Target: Protein SPT23, IPT/TIG domain, from *Saccharomyces cerevisiae*: PSIQRVIPAQGSINGGIEVTLLGSKFKQGLIIKFGENIALSSQCWNESTMVTYLPPSSKPGPVLVTIVDPSETSMRNN

Starting antibody, heavy-chain then light-chain variable domain, each numbered sequentially along the chain shown: VH: QVQLQESGPGLVKPSETLSLTCTVSGSSDNVVYYHWVRQPPGKGLEGLGVIGLLGGQYYNSALMSRVTISKDNSKSQVSLKMSSLTAADTAVYYCARRDLIENTVVWGQGTTVTVSS VL: DIQMTQSPSSLSASLGDRVTISCSASQGIGDDLNWYQQKPDGTVKLLIYYTDNLASGVPSRFSGSGSGTDYTLTISSLQPEDIATYYCQQTITYSTTFGGGTKLEIK

The two are predicted to dock like this:
Amino acid sequence: PSIQRVIPAQGSINGGIEVTLLGSKFKQGLIIKFGENIALSSQCWNESTMVTYLPPSSKPGPVLVTIVDPSETSMRNN
Amino acid sequence: QVQLQESGPGLVKPSETLSLTCTVSGSSDNVVYYHWVRQPPGKGLEGLGVIGLLGGQYYNSALMSRVTISKDNSKSQVSLKMSSLTAADTAVYYCARRDLIENTVVWGQGTTVTVSS
Amino acid sequence: DIQMTQSPSSLSASLGDRVTISCSASQGIGDDLNWYQQKPDGTVKLLIYYTDNLASGVPSRFSGSGSGTDYTLTISSLQPEDIATYYCQQTITYSTTFGGGTKLEIK
């Protein structure tokens, strides 16, 4: 799986906003991380679209958005 | 073909609550955001707020104490409520639909609201 | 909130002219910028999304460019139907914000 776009691309460190991920090879059960923080609830719409909630962060600044498949290792830098 | 139509009262009194409805037709199951935007006479576009697919809401910080946006998926409607109206709230009010999958933004034709005693 | 500043606020140009409209953001917004056209009757249409992608049905004389904080809408050869007010909008945040608008008139 890979991420091509994050919408919106900027959010509050307080989290809790809706975020849409566009990409490929998505499936239900993938874990989404914003930096080291695991997304609050995730919904896989289809293989190209996931919708989730941004988790809170203790530090401001850009973070990597990565996908973890619990059955194997997968990584995507944003 | 997606179409949006705003409806509501054209004339309201100061201190009252404005209630507008955006009726959406032709929409498909996509990831979409709905915006309310207004334009006072002779001025530019001012975003009021947004409601997303999952019901998440965000409002213009200057107006957030007076504005509520809601969505009724069963009726294909998006609503705006704005309390404590003044003459400064006189404007054309638009709804807009941003489709994140198709990369489209469709606007309604706008509805004029005049706040006058 | 991210502030968007457009310049000029109004512009008068001749048919066939190359027209350039600028939009500046108070902080970096990546490629998350849209351009809209509002006709005199109030109808609003998307022209450009993600900085430089032409929306469906928009003539190829329109183009967009920019990065970071500075963005440009260009009309390569002005036509009579291009009389309108043009707005930029940042979309990097959920709430988005608009520029102040640029009113385009033909001499």
């Amino acid at each position: 799986p890979s991420i091509q776009r994050v919408i919106p691309a900027q959010g509050s460190i307080n989290g809790g906003i809706e975020v849409t991920l566009l990409g490929s090879k998505f499936k239900q059960g993938l874990i989404i991380k914003f930096g080291e923080n695991i997304a609050l609830s995730s919904q896989c719409w289809n293989e190209s679209t996931m919708v989730t909630y941004l988790p809170p962060s203790s530090k401001p600044g850009p973070v990597l958005v990565t996908i973890v498949d619990p059955s194997e290792t997968s990584m995507r830098n944003n | 073909q997606v179409q949006l139509q705003e409806s509501g009262p054209g004339l309201v009194k100061p201190s009252e609550t404005l209630s507008l409805t955006c009726t959406v037709s032709g929409s498909s199951d996509n990831v979409v955001y709905y915006h309310w935007v207004r334009q006072p006479p002779g001025k530019g576009l001012e975003g009021l707020g947004v409601i997303g697919l999952l019901g998440g809401q965000y409002y213009n910080s200057a107006l957030m104490s007076r504005v509520t946006i809601s969505k009724d998926n069963s009726k294909s409607q998006v609503s705006l409520k704005m309390s404590s109206l003044t003459a400064a709230d006189t404007a054309v009010y638009y709804c807009a639909r941003r489709d994140l999958i198709e990369n489209t933004v469709v606007w309604g034709q706008g509805t004029t609201v005049t706040v006058s005693s | 909130d991210i502030q968007m500043t457009q310049s000029p606020s109004s512009l008068s140009a001749s048919l066939g002219d190359r027209v350039t409209i600028s939009c500046s953001a108070s902080q970096g917004i990546g490629d998350d910028l849209n351009w809209y056209q509002q006709k005199p009757d109030g109808t609003v249409k998307l022209l450009i999304y993600y900085t430089d992608n032409l929306a469906s049905g928009v003539p190829s004389r329109f183009s967009g460019s920019g990065s970071g904080t500075d963005y440009t809408l260009t009309i390569s050869s002005l036509q009579p139907e291009d009389i309108a007010t043009y707005y930029c909008q940042q979309t990097i945040t959920y709430s988005t914000t608009f520029g102040g608008g640029t009113k385009l008139e033909i001499k």

Every structure and every outcome described here is computed, and none has been measured.

## Design 1: heavy-chain G52K / light-chain D31R

What happens when heavy-chain G52 in CDR-H2 becomes lysine and light-chain D31 in CDR-L1 becomes arginine, putting two long, positively charged side chains into the starting antibody?

Prediction: affinity is far lower, so the starting antibody remains the current lead. There, heavy-chain G52 only grazes target E18, while light-chain D31 forms a salt bridge with target R5. With both mutations, the model finds no dependable arrangement of the complex, so the new contacts cannot be read. A plausible reason is charge: arginine at light-chain 31 would repel R5 where aspartate attracts it. The pair does not show how much each mutation contributes.

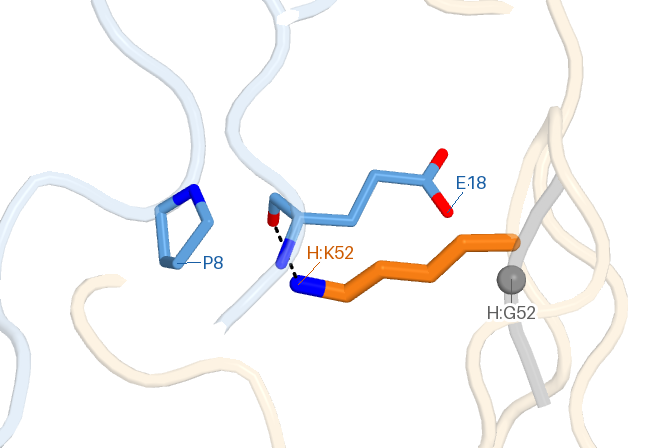
Heavy-chain G52K near target residues P8 and E18, with the old residue in gray, the new one in orange and the target in blue. Only one of the repeated predictions is pictured each time, with dashes for its possible hydrogen bonds; the text goes by what most predictions agree on, which may be fewer bonds.

## Design 2: heavy-chain G52K / G55R

What if heavy-chain G52K is paired instead with G55R, so that two glycines of CDR-H2 both become long and positively charged?

Prediction: affinity is again far lower, and the starting antibody stays in the lead. Both glycines lie at the edge of target E18, each making only slight contact. Opposite charges might seem welcome beside a glutamate, yet the modelled complex has no trustworthy pose. Perhaps the two large side chains simply need more room than the glycines leave. Since they change together, neither can be blamed alone.

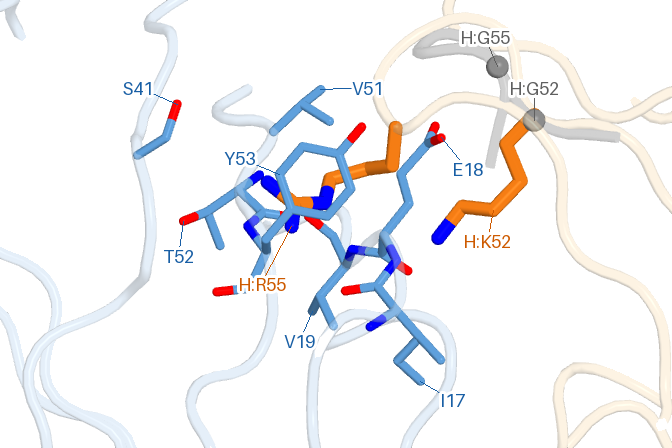
Heavy-chain G52K / G55R laid onto the earlier design's pose, with target residues I17, E18, V19, S41, V51, T52 and Y53.

## Design 3: heavy-chain Y33R / light-chain Y94N

Can the antibody give up two tyrosines at once, with heavy-chain Y33 in CDR-H1 becoming arginine and light-chain Y94 in CDR-L3 becoming asparagine?

Prediction: affinity is about the same, so the lead does not change. Heavy-chain Y33 lightly touches target I7, P8, E18 and T20; R33 forms a salt bridge with E18. Light-chain Y94 packs against P8 and E18; N94 keeps the P8 contact, and its side chain hydrogen-bonds to the backbone of E18. Elsewhere, heavy-chain D29 now packs on W45, and the side chain of heavy-chain Y58 reaches the E18 backbone. The new polar contacts may roughly repay the lost aromatic surface.

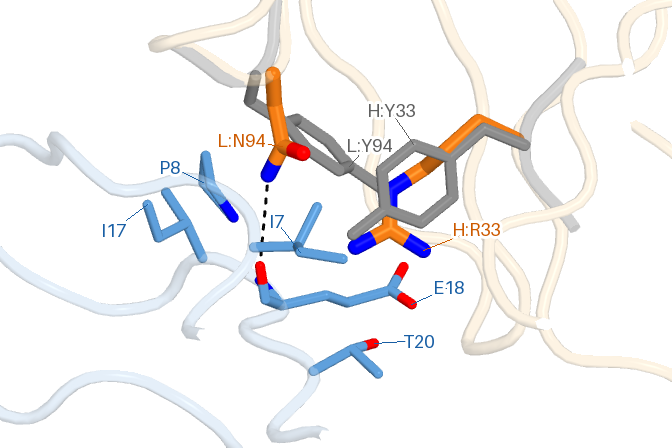
Heavy-chain Y33R and light-chain Y94N with target residues I7, P8, I17, E18 and T20.

## Design 4: light-chain Y94R

What does light-chain Y94 do when it changes alone, from an aromatic ring to a long, charged arginine?

Prediction: affinity is essentially unchanged, and the starting antibody is still the current lead. Y94 packs on target P8 and E18. R94 packs on the same two residues and adds a side-chain hydrogen bond to the E18 backbone. Arginine's long side chain probably covers enough of the same surface to stand in for the ring, though the extra hydrogen bond brings no visible gain.

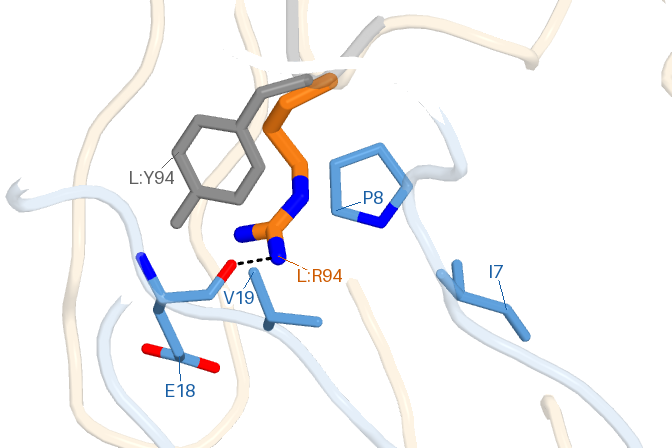
Light-chain Y94R with target residues I7, P8, E18 and V19.

## Design 5: heavy-chain G56L

Does a greasy side chain help at heavy-chain G56, another glycine in CDR-H2?

Prediction: affinity barely moves, and the lead stays as it is. G56 makes only marginal contact with target E18, whereas L56 packs against I17, E18 and Y53. That is clearly more contact, so the flat result is not explained by the contacts. It is a useful caution that added surface does not always bring a predicted benefit.

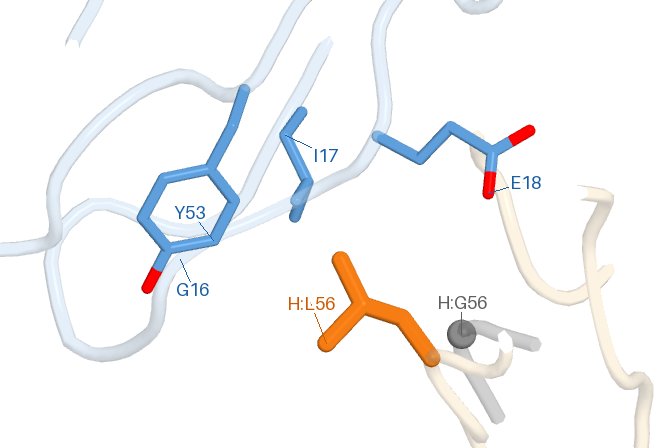
Heavy-chain G56L with target residues G16, I17, E18 and Y53.

## Design 6: light-chain T93A

What if light-chain T93 in CDR-L3 is trimmed to alanine, losing its hydroxyl and some of its bulk?

Prediction: affinity is higher, and this design becomes the current lead, carrying T93A forward. T93 packs on target Q10, while A93 only brushes P8 and Q10. The direct contact therefore shrinks. The gains appear elsewhere: the side chain of heavy-chain Y58 hydrogen-bonds to the E18 backbone, and light-chain Y94 packs on I17. The smaller residue may let its surroundings settle more favorably.

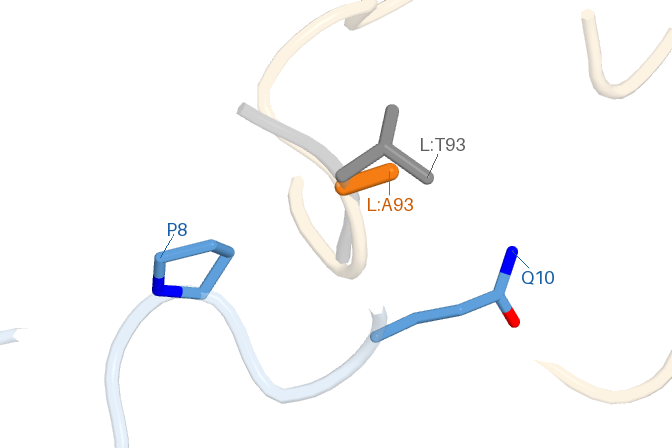
Light-chain T93A with target residues P8 and Q10.

## Design 7: heavy-chain G52F / L54Q / light-chain Y50P

How does the new lead take three mutations: heavy-chain G52F and L54Q, both in CDR-H2, and light-chain Y50P in CDR-L2?

Prediction: affinity is far lower, and the T93A design keeps the lead. In it, heavy-chain G52 skims E18. Heavy-chain L54 packs on E18, V51 and Y53 and makes a backbone hydrogen bond to E18, while light-chain Y50 packs on R5. The triple mutant yields no reliable pose. Swapping L54's hydrophobic side chain for a polar one is a likely part of the trouble, but three simultaneous changes leave the cause open.

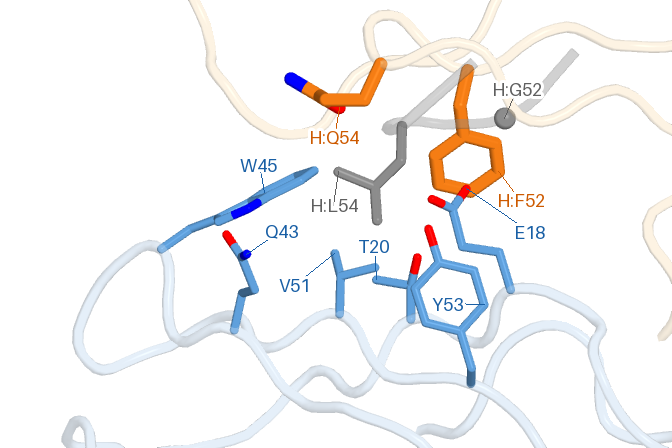
Heavy-chain G52F and L54Q with target residues E18, T20, Q43, W45, V51 and Y53.

## Design 8: heavy-chain N30I / G52T / E102K

What if the current lead receives heavy-chain N30I in CDR-H1, G52T in CDR-H2 and E102K in CDR-H3?

Prediction: affinity is higher, and all three mutations join T93A in the new lead. N30 hardly meets target W45, but I30 packs against it. G52 has only slight contact with E18, whereas T52 packs there and forms a side-chain hydrogen bond with it. Position 102 has no lasting target contact before or after. A hydrophobic residue beside tryptophan and a compact hydroxyl beside glutamate both make chemical sense, although the gain belongs to the trio.

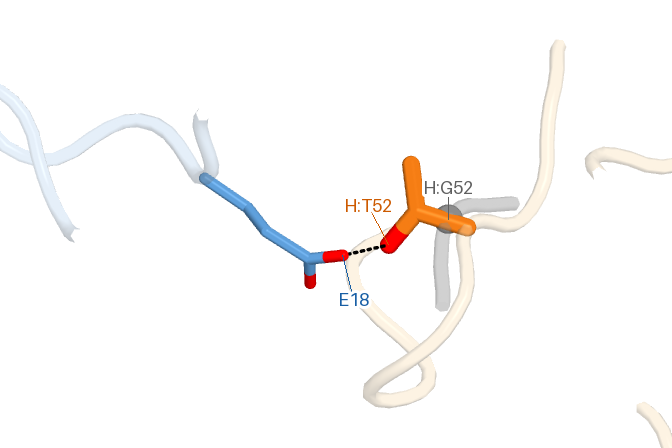
Heavy-chain G52T with target residue E18.

## Design 9: heavy-chain Q57P / light-chain D32N

Next come heavy-chain Q57P in CDR-H2 and light-chain D32N in CDR-L1, which removes a negative charge. Do they improve the lead or weaken it?

Prediction: the effect is positive, and both mutations are carried forward. Heavy-chain position 57 has no steady target contact with either residue. Light-chain D32 makes a salt bridge with R5 in the starting antibody, but in the current lead it only skirts R5 and A9, and N32 does the same. Heavy-chain L54 even loses its packing on Q43 and W45. The contacts do not account for this gain.

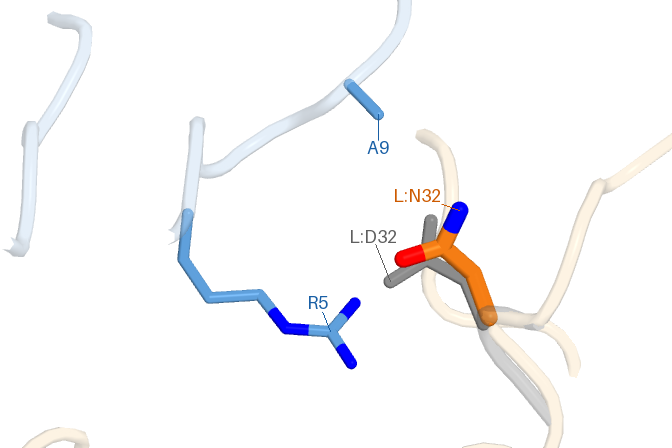
Light-chain D32N with target residues R5 and A9.

## Design 10: heavy-chain Y58W

Heavy-chain Y58 sits in CDR-H2. Can tryptophan, a larger aromatic residue, take its place?

Prediction: affinity is far lower, so the lead stands. Y58 packs on target I17 and E18, and its side chain hydrogen-bonds to the E18 backbone. With W58, the model gives no pose worth reading. Tryptophan is bulkier and lacks tyrosine's hydroxyl, so it probably cannot fill the same role. As the only mutation, it accounts for the whole predicted loss.

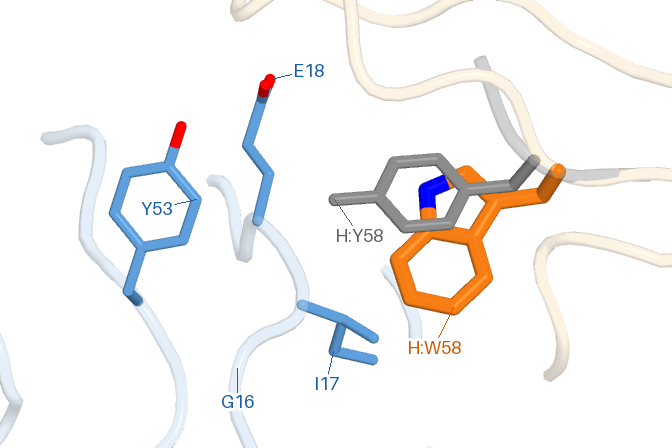
Heavy-chain Y58W laid onto the earlier design's pose, with target residues G16, I17, E18 and Y53.

## Design 11: heavy-chain I101L

Does it matter which branched hydrophobic residue sits at heavy-chain 101 in CDR-H3, isoleucine or leucine?

Prediction: affinity is about the same, and the lead is retained. I101 lightly touches target L22, S48 and T49, and L101 does likewise. The neighboring heavy-chain L100 picks up packing on L22. The two side chains are equal in size and similarly greasy, which fits the flat result.

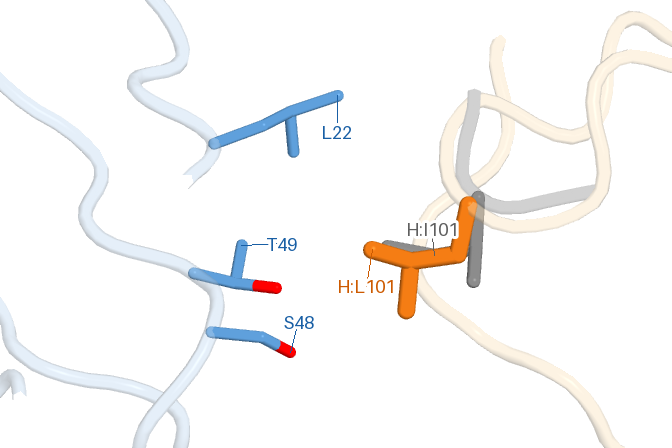
Heavy-chain I101L with target residues L22, S48 and T49.

## Design 12: heavy-chain I101L / light-chain T96I

What if the same I101L is joined by light-chain T96I in CDR-L3, which trades a hydroxyl for a more hydrophobic side chain?

Prediction: there is again no real change in affinity, and the lead holds. L101 keeps the light contacts with L22, S48 and T49, and heavy-chain L100 again packs on L22. Light-chain position 96 has no steady target contact as threonine or as isoleucine, so a small effect there is unsurprising.

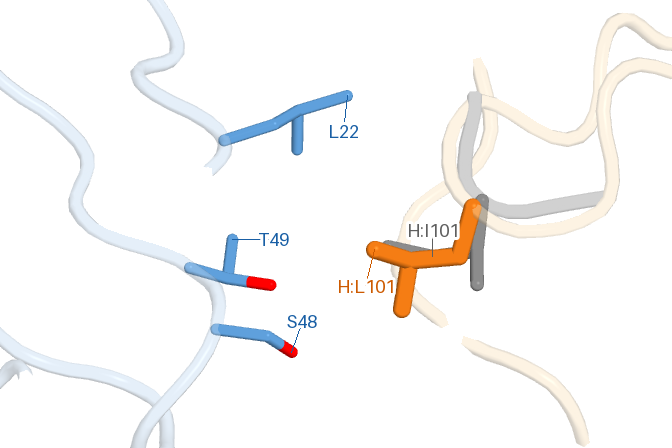
Heavy-chain I101L, from the design that also carries light-chain T96I, with target residues L22, S48 and T49.

## Design 13: heavy-chain I30D / R98E / light-chain A93S

How does the lead respond to heavy-chain I30D in CDR-H1 and R98E in CDR-H3, together with light-chain A93S in CDR-L3?

Prediction: affinity is lower, though not drastically, and the lead is kept. I30 packs on W45, while D30 scarcely reaches it. R98's slight contact with I7 disappears with E98, and light-chain S93 touches P8 and Q10 as lightly as A93. Nearby, heavy-chain V31 loses W45, heavy-chain Y33 loses its hydrogen bond to the I7 backbone, and light-chain Q27 loses its bond to Q10. Heavy-chain N103 gains one to R5. A charged aspartate is probably a poor partner for tryptophan, but the trio cannot isolate that effect.

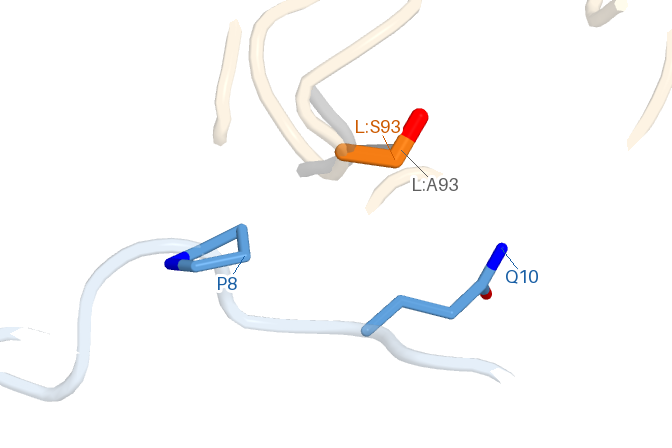
Light-chain A93S with target residues P8 and Q10.

## Design 14: heavy-chain T52N / Y58W / light-chain I92F

What if heavy-chain T52N and Y58W, both in CDR-H2, are combined with light-chain I92F in CDR-L3?

Prediction: affinity is far lower, and the lead is unchanged. T52 hydrogen-bonds to E18, and Y58 contacts I17 and E18. Light-chain I92 packs on A9 and Q10 while its backbone hydrogen-bonds with theirs. None of these contacts can be traced in the mutant, which lacks a credible pose. Y58W is damaging by itself in design 10, so it may be enough to explain the result, leaving T52N and I92F unresolved.

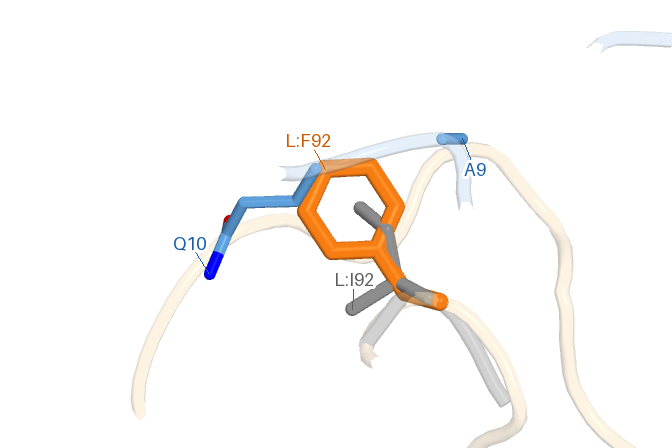
Light-chain I92F laid onto the earlier design's pose, with target residues A9 and Q10.

## Design 15: heavy-chain I30V / L54T / G55A

Three heavy-chain residues shift modestly in size: I30V in CDR-H1, and L54T and G55A in CDR-H2. Does the lead tolerate them?

Prediction: affinity is far lower, and the lead remains. I30 packs on W45, L54 packs on E18, V51 and Y53 with a backbone hydrogen bond to E18, and G55 sits lightly against E18. The mutant's pose is too uncertain to interpret. Threonine is shorter and more polar than leucine, so L54T is a reasonable suspect, but not a proven one.

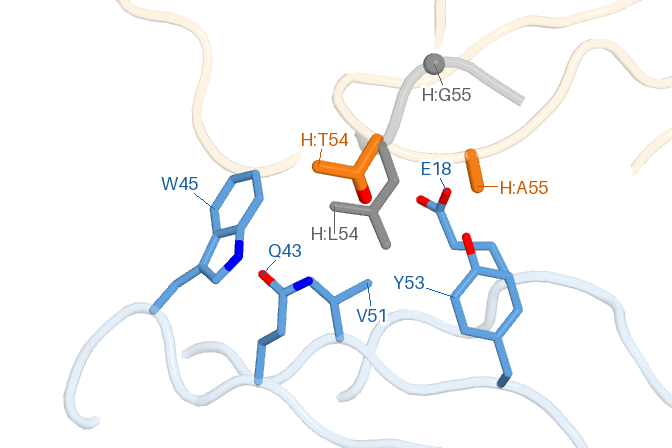
Heavy-chain L54T and G55A laid onto the earlier design's pose, with target residues E18, Q43, W45, V51 and Y53.

## Design 16: heavy-chain T52S / L53P / P57K

What do three more CDR-H2 mutations do to the lead: heavy-chain T52S, L53P and P57K?

Prediction: the effect is strongly negative, and the lead is not replaced. S52 preserves the hydrogen bond to E18 and packs there too. Position 57 still has no steady target contact. L53 packs on T20 and W45 and makes a backbone hydrogen bond to E18; P53 retains only the W45 packing. Heavy-chain L54 gains contact with Q43 and W45, evidently without making up the difference. Proline's rigid ring may disturb this loop, though the mutations were not separated.

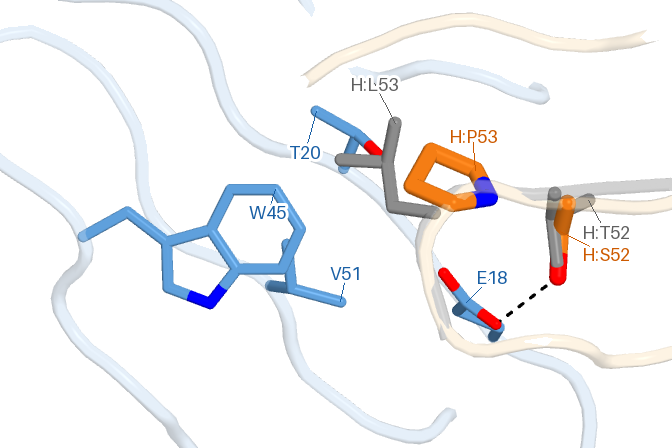
Heavy-chain T52S and L53P with target residues E18, T20, W45 and V51.

## Design 17: heavy-chain L53K

What if heavy-chain L53 alone changes, from hydrophobic leucine to charged lysine?

Prediction: affinity is far lower, and the lead stays put. L53's packing on T20 and W45 and its backbone hydrogen bond to E18 all vanish, leaving K53 with no steady target contact. The neighboring L54 also loses its backbone hydrogen bond to E18. Lysine's charge is likely a poor match for the greasy face of W45, and here a single mutation carries the whole effect.

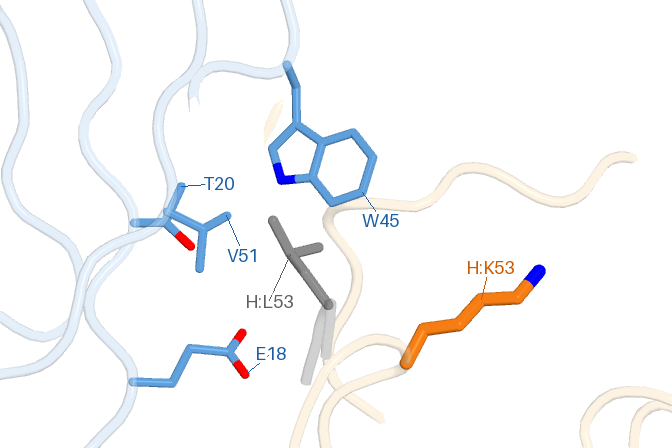
Heavy-chain L53K with target residues E18, T20, W45 and V51.

## The best design and what this target wants

The best design is the lead from design 9. It carries heavy-chain N30I, G52T, Q57P and E102K, plus light-chain D32N and T93A. Its predicted affinity is far higher than the starting antibody's, with moderate confidence in the modelled interface.

Final design, heavy chain then light chain: VH: QVQLQESGPGLVKPSETLSLTCTVSGSSDIVVYYHWVRQPPGKGLEGLGVITLLGGPYYNSALMSRVTISKDNSKSQVSLKMSSLTAADTAVYYCARRDLIKNTVVWGQGTTVTVSS VL: DIQMTQSPSSLSASLGDRVTISCSASQGIGDNLNWYQQKPDGTVKLLIYYTDNLASGVPSRFSGSGSGTDYTLTISSLQPEDIATYYCQQTIAYSTTFGGGTKLEIK

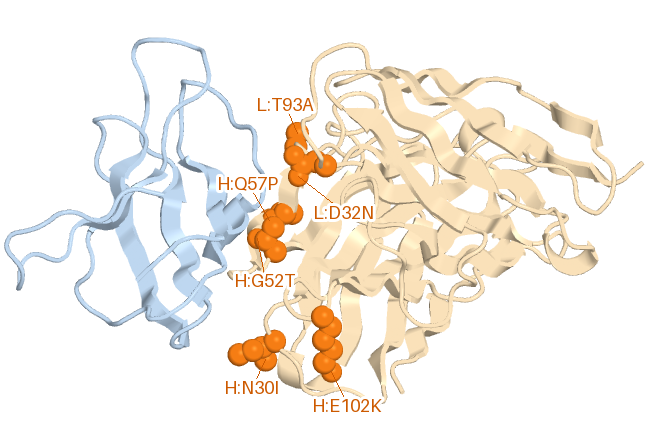
The whole final complex, with the target in pale blue, the binder in pale orange and the side chains that differ from the start as orange spheres.

The predictions favor a hydrophobic heavy-chain surface over target W45, V51 and Y53. Leucine at heavy-chain 53 has the clearest support, because lysine alone is very damaging. Leucine also looks best at 54, where glutamine and threonine appear only in failing combinations. Isoleucine at 30 suits W45, but its gain came in a group.

Around E18, the predictions favor tyrosine at heavy-chain 58, and tryptophan there is best avoided. Compact threonine at 52 can hydrogen-bond to E18, while lysine and phenylalanine at that position occur only in failed combinations. Positive charge near E18 is therefore no guarantee of a gain.

On the light chain, aspartate at 31 pairs with R5, and reversing its charge looks risky. Tyrosine at 50 and isoleucine at 92 make useful contacts, but their replacements were never tested alone. Alanine at 93 is favored over threonine. Position 94 is forgiving: arginine does about as well as tyrosine.

Extra contact is not a goal in itself. Leucine at heavy-chain 56 adds plenty for no predicted gain, while Q57P and D32N together help without any contact that explains it.